The target is tRNA nuclease CdiA C-terminal domain-containing protein.

Target sequence: MTACARLALLACGSSGLTVAHLPALRAYVRRFAGIRGARLIHGAGDRRRDDPVAAMGADRLWEVACSVEWPDFQVDEVDRFPAHWKTQGPIAGPLRNEVMREAARGYARCGWTVRWVAAHTDTGLGKGTAGMVRMCRAEGWKGRVLILSHDGQVVSEEAVS

Starting minibinder: MSRASPNETEEERRRREERNFYSSNAIVVYDVLVELKAEGADGAKVARVERVYRRAVELAAQA

A model of the two together, with the target as the first chain:
């Protein structure tokens, strides 16, 4: 019952993901649905101001995916770390990613398993997502990169190895 | 451009961004809930997702 099944999932990806990508994200987080006490960490990124209903970006979609697939999901228990672009400028993203890393380290110090996942449509991942992935790999945390097509199909999935 | 309150402007922006986050999530969760009901998904899952929806709406209203 209280074995080893506590998970902190650090999730990131493209700000351009849409609801069409939600099924792929749901399928991924469903893999952890048997873990009691899973926690989600994300950057609380926003899609551009074009249409808040049509496009959500990876961070919001990860939260929606977990909310649907994780039996113990609680909206109040998500670790959200928005970047403060107006006050911090171009370094706001890197600073936010560092806060996310420290939060995940906190879970690790308490004995939680830390995993990460990135979802993107571009194999280059863009600077923000690539930086987060590099940071997570440097910590030695296991994770996955999901490359998705424009219409939401999983094109490839790469594990750390 | 007047500086009415240095803390009030930043705090107001933070609250608005938080409200927008919860509102946006609630919209997408509601669309998923509609799809789950249409597919005949398990009633416990539907009820759980509905609870998540209601909590997100509540948090948006409080922000």

All structures and outcomes described here are computed predictions, and none comes from an experiment.

## Mutant 1: V28W

The binder's V28, on helix 1, sits against the target's V19, M56 and V64. With tryptophan there, the mutant scores far below the starting design. It cannot be placed reliably on the target, probably because this hydrophobic patch has no room for an indole.

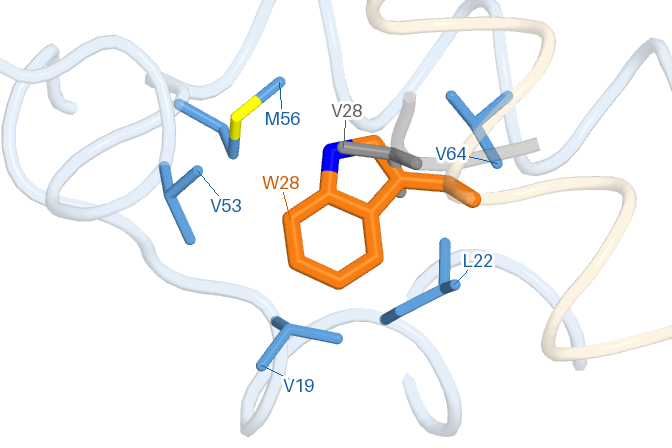
V28W beside target V19, M56 and V64, with the old side chain gray, the new one orange and target residues blue. Here and below, any dashes link polar atoms that lie close in one sampled model; the description keeps to bonds found in a majority of the models.

## Mutant 2: S24D, R48N, R51H

On helix 1, S24 hydrogen-bonds to target R60. On helix 2, R48 hydrogen-bonds to the target backbone at S67, V68 and W70 and leans on P71, while R51 has no lasting contact. Together the swaps give a predicted loss. D24 forms a salt bridge with R60, N48 only grazes P71, and H51 stays free. The new ion pair apparently cannot offset what is lost, but no single swap can be blamed.

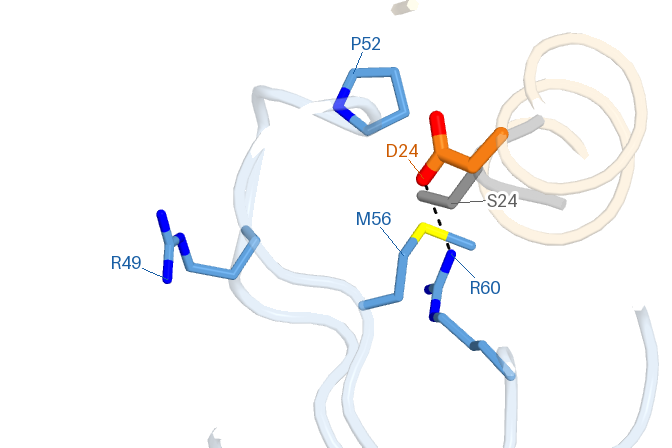
S24D with target R49, P52, M56 and R60.

## Mutant 3: Y22F

Y22, on helix 1, lies against target R80 and hydrogen-bonds to it. Removing its hydroxyl has a positive predicted effect, and this becomes the best design so far. F22 stays against R80 and reaches target V75, while binder I27 leaves target V53. The ring seems to be the useful part, and the hydroxyl may not repay the cost of shedding water.

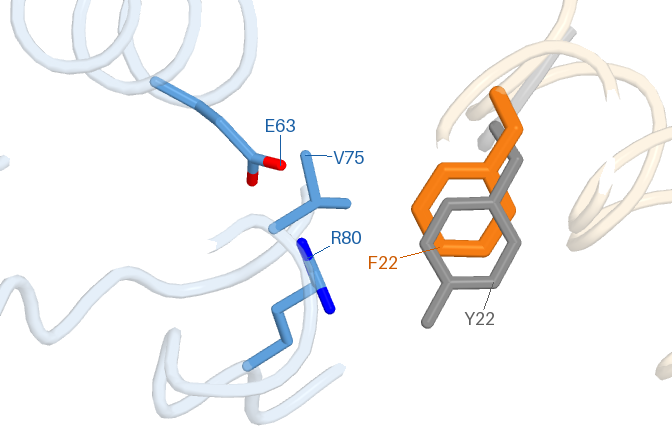
Y22F with target E63, V75 and R80.

## Mutant 4: S24F

Phenylalanine replaces the binder serine that hydrogen-bonds to target R60. The mutant scores below the best design so far. F24 touches target P52, M56 and R60, but the hydrogen bond is gone and binder F22 slips off target V75. Added bulk appears a poor substitute for that small polar contact.

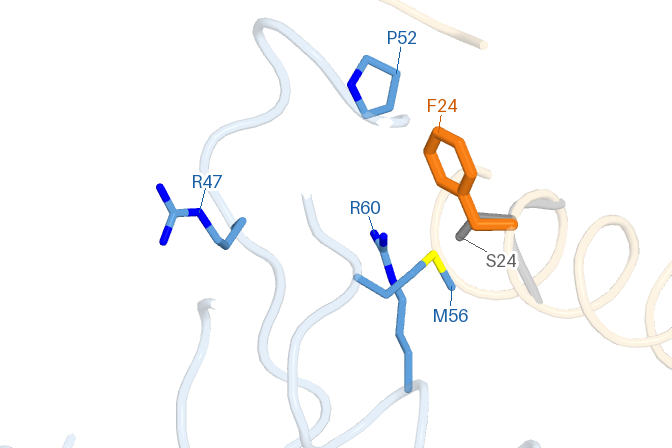
S24F with target P52, M56 and R60.

## Mutant 5: F21E

F21, on helix 1, nestles among target H42, A44, R60, E63 and R80. Swapping it for glutamate brings a large predicted loss. E21 merely brushes target R47 and R60, suggesting that this site, for all its arginines, needs a broad ring more than a negative charge.

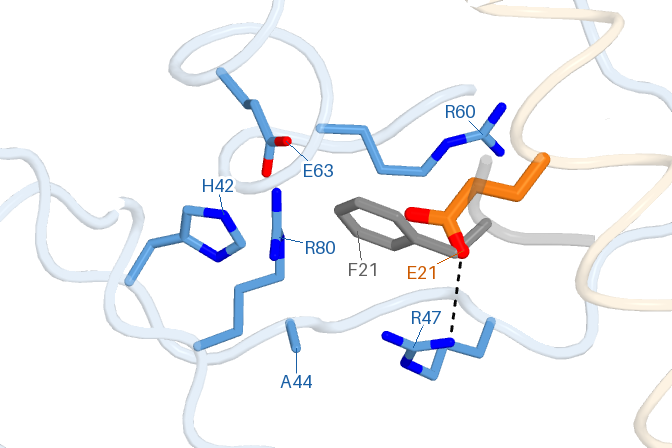
F21E among target H42, A44, R47, R60, E63 and R80.

## Mutant 6: V28F

Binder V28, facing target V19, M56 and V64, now becomes phenylalanine. The predicted effect is strongly negative. F28 reaches the same residues, but its neighbour V29 loses target V64. The larger side chain plausibly props the helix away from the surface.

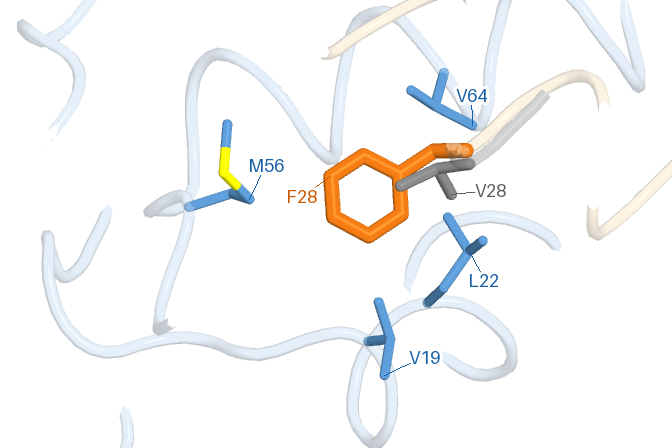
V28F against target V19, L22, M56 and V64.

## Mutant 7: E17R, F21Q, V32Y

Along helix 1, E17 lies near the similarly charged target D46, F21 fills the site around target H42 and R60, and V32 touches target V68. The triple mutant scores far below the best design so far. No dependable binding mode emerges. Losing the F21 ring is a likely contributor, though the other swaps may also hurt.

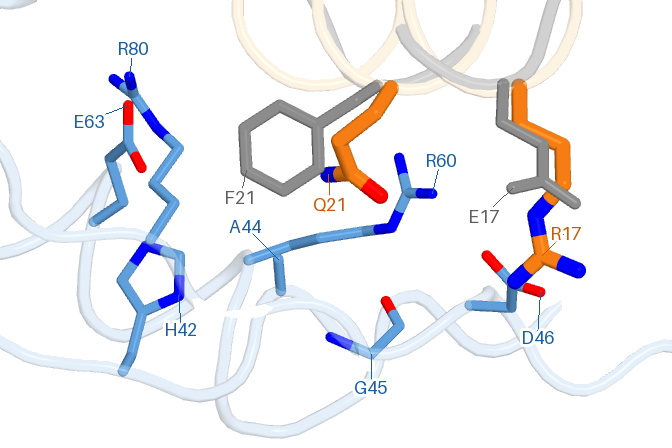
F21Q and E17R, laid onto the earlier design's pose, near target H42, D46, R60 and R80.

## Mutant 8: E17V

Valine removes the negative charge that binder E17 holds near target D46. The prediction is essentially unchanged, so the swap is not kept. V17 rests against D46, and relieving the repulsion seems to be worth little by itself.

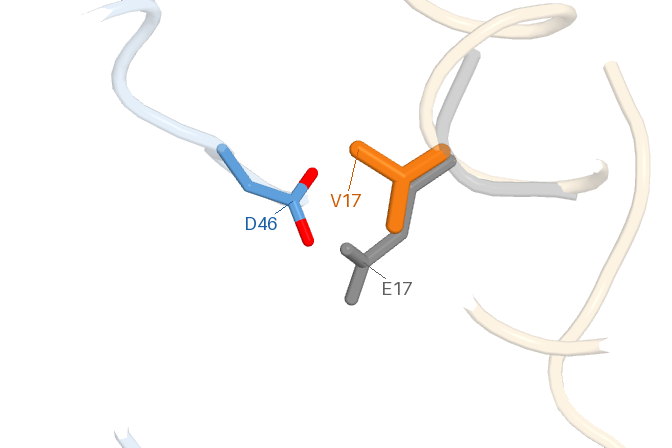
E17V beside target D46.

## Mutant 9: F21S

Serine replaces the binder ring lodged among target H42, A44, R60, E63 and R80. A large predicted loss follows. S21 scarcely reaches R60, and on helix 2, V52 loses target F73. Since a neutral residue also fares badly, the missing ring is probably the main problem.

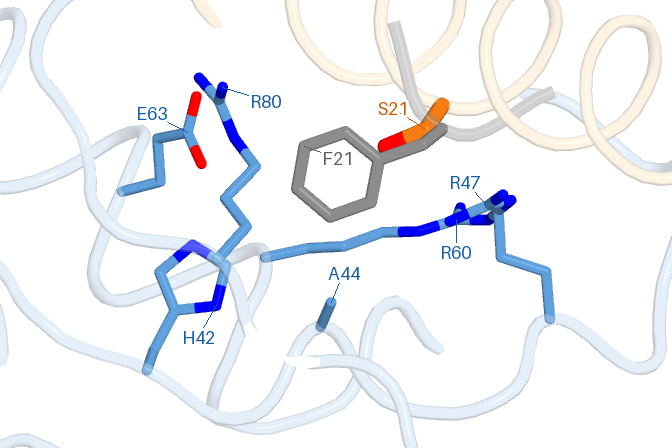
F21S with target H42, A44, R60 and R80.

## Mutant 10: M1L

M1, in the binder's N-terminal loop, makes glancing contact with target R47. Leucine scores about level with it and is not carried forward. L1 skims target P52, as one might expect of a loosely held tail. Binder F22 also loses target V75, so that contact looks dispensable.

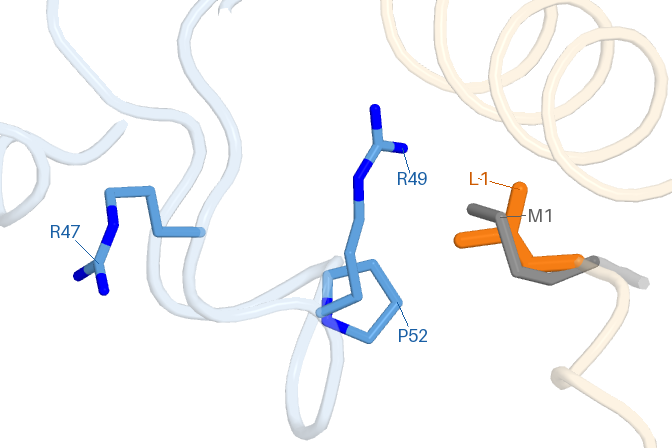
M1L near target R47, R49 and P52.

## Mutant 11: E17K

This swap reverses the charge of binder E17, next to target D46. The result is a predicted gain, and K17 joins F22 in the best design so far. The lysine forms a salt bridge with D46. Because valine made no difference, the benefit likely comes from creating an attraction, beyond simply removing a repulsion.

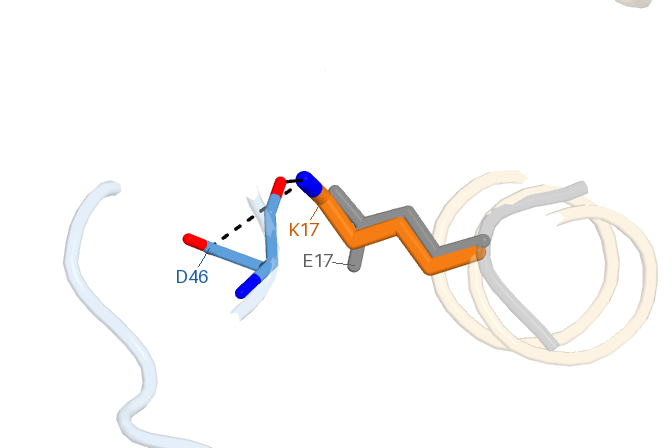
E17K beside target D46.

## Mutant 12: N25Y, A56L, L59K

N25, on helix 1, touches target V64. On helix 2, A56 has no stable partner and L59 rests on target V75. The mutant scores above the best design so far, and all three swaps are kept.

Y25 retains V64 and lies along target E63, hydrogen-bonding to it. L56 reaches V75, while K59 keeps V75 and forms a salt bridge with target D76, despite approaching the positive target R80. Elsewhere, binder S24 gains target M56, and binder F21, F22 and K45 lose target E63, V75 and E69, respectively. The new packing and polar pairing presumably outweigh these losses, but the credit cannot be divided among the swaps.

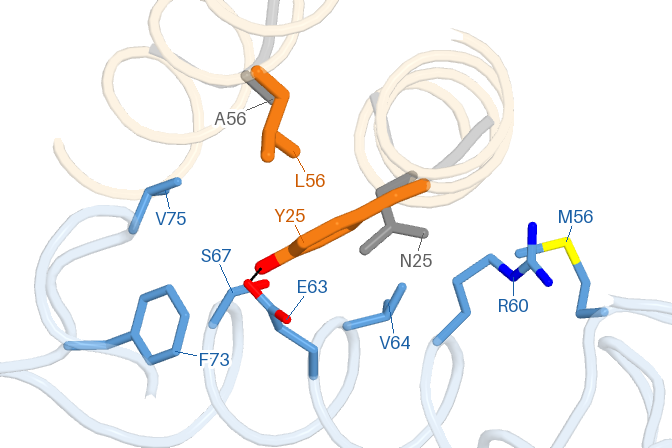
N25Y and A56L with target E63, V64, F73 and V75.

## Mutant 13: N20E, Y25L, R48V

N20, on helix 1, just reaches target R60. Binder Y25 engages target E63 and V64, and binder R48 holds the target backbone at S67, V68 and W70. The predicted effect of swapping all three is strongly negative. The complex has no trustworthy arrangement, so contacts cannot explain the result. Losing hydrogen bonds on both helices at once is one possibility.

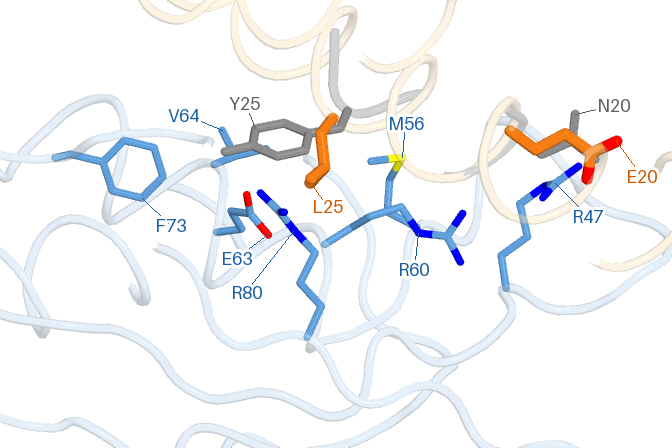
Y25L and N20E, laid onto the earlier design's pose, near target R60, E63 and V64.

## Mutant 14: F21E

Glutamate replaces F21 again, now in a binder carrying K17 and Y25, where the ring contacts target H42, A44, R60 and R80. It scores far below the best design so far. E21 does form a salt bridge with R60, but K17 loses its own with target D46, amid other shifts along helix 1. Even a paired charge seems unable to replace the aromatic packing.

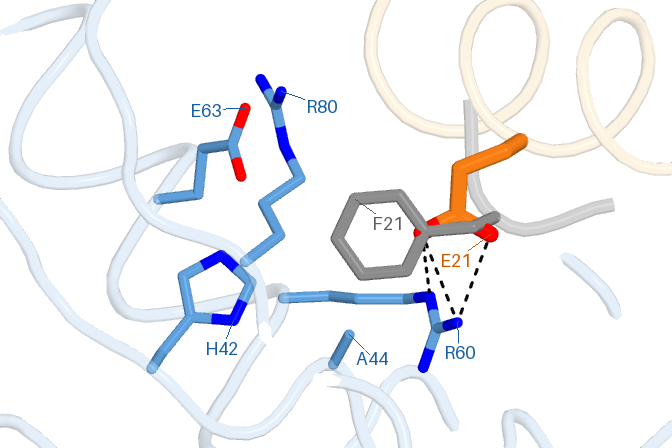
F21E with target H42, A44, R60, E63 and R80.

## Mutant 15: R48M

Methionine replaces binder R48, which bonds to the target backbone at S67, V68 and W70 and lies against P71. The predicted effect is about neutral, and arginine stays. M48 settles against V68 and P71, while binder K45 and R51 pick up backbone hydrogen bonds to target V68 and F73, respectively. A long nonpolar chain, helped by its neighbours, can apparently stand in.

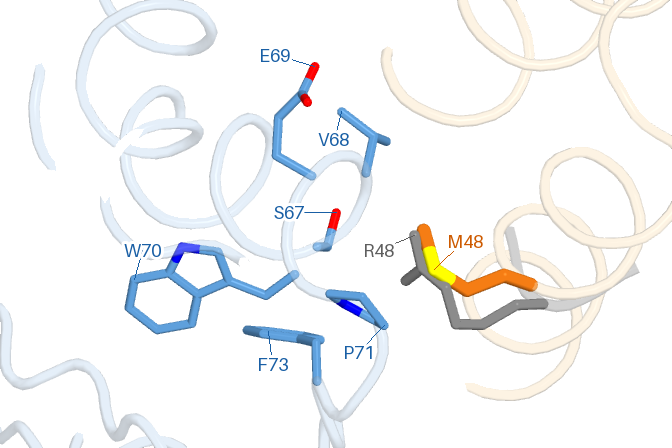
R48M with target S67, V68, W70, P71 and F73.

## Mutant 16: K17N, F21W, R48F

Binder K17 pairs with target D46, F21 occupies the site by target H42 and R60, and R48 grips the target backbone beside P71. These swaps give neither a clear predicted gain nor a loss, and none is kept. N17 hardly reaches D46. W21 retains the old ring's partners, adds target D46 and E63, and hydrogen-bonds to the backbone of target G45. F48 covers target V68, W70 and P71. The aromatic contacts may offset the lost salt bridge, although the effects cannot be separated.

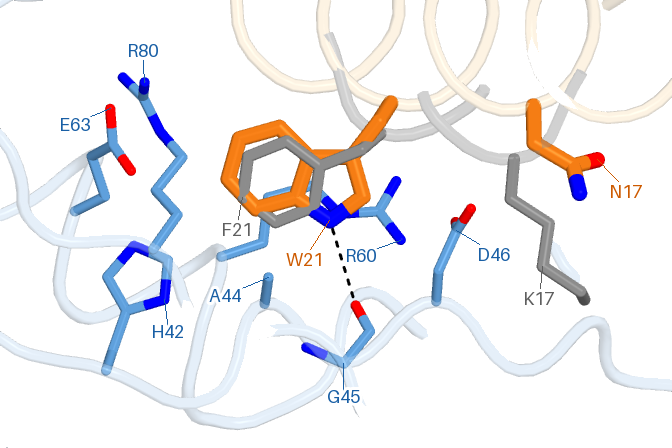
F21W and K17N with target H42, G45, D46, R60 and E63.

## The final design

The best design overall is mutant 12, carrying E17K, Y22F, N25Y, A56L and L59K. It scores far above the start, and its interface is predicted with confidence.

Final sequence: MSRASPNETEEERRRRKERNFFSSYAIVVYDVLVELKAEGADGAKVARVERVYRRLVEKAAQA

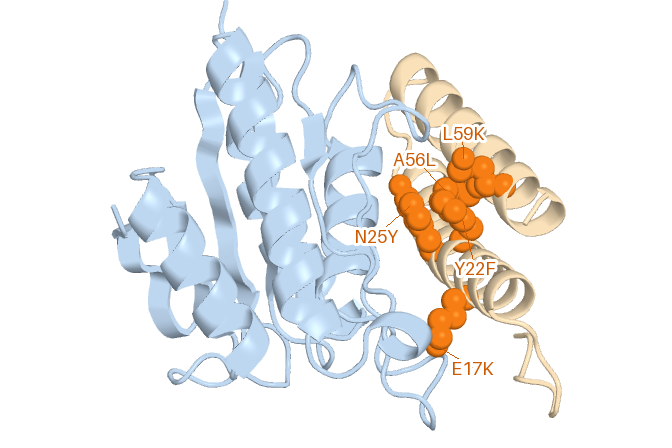
The whole final complex, with the target pale blue, the binder pale orange and side chains that differ from the start as orange spheres.

## What this target wants

The predictions favor an interface anchored on binder helix 1, with an aromatic ring at position 21 among target H42, A44, R60 and R80, and a compact hydrophobic residue at 28 against target V19, M56 and V64. Phenylalanine and valine serve these roles, and tryptophan at 21 is tolerated in the one combination tried. Around them, the preferences are lysine at 17 for target D46, phenylalanine at 22 against target R80, and serine at 24 for target R60.

Binder Y25, L56 and K59 are favored as a set, matching target E63, V64, V75 and D76 with both packing and polar bonds. Position 48 is more forgiving, accepting arginine or methionine against target P71.

For predicted binding, the main things to avoid are small or polar residues at 21, even those that form a salt bridge, and aromatic bulk at 28 or, less severely, at 24.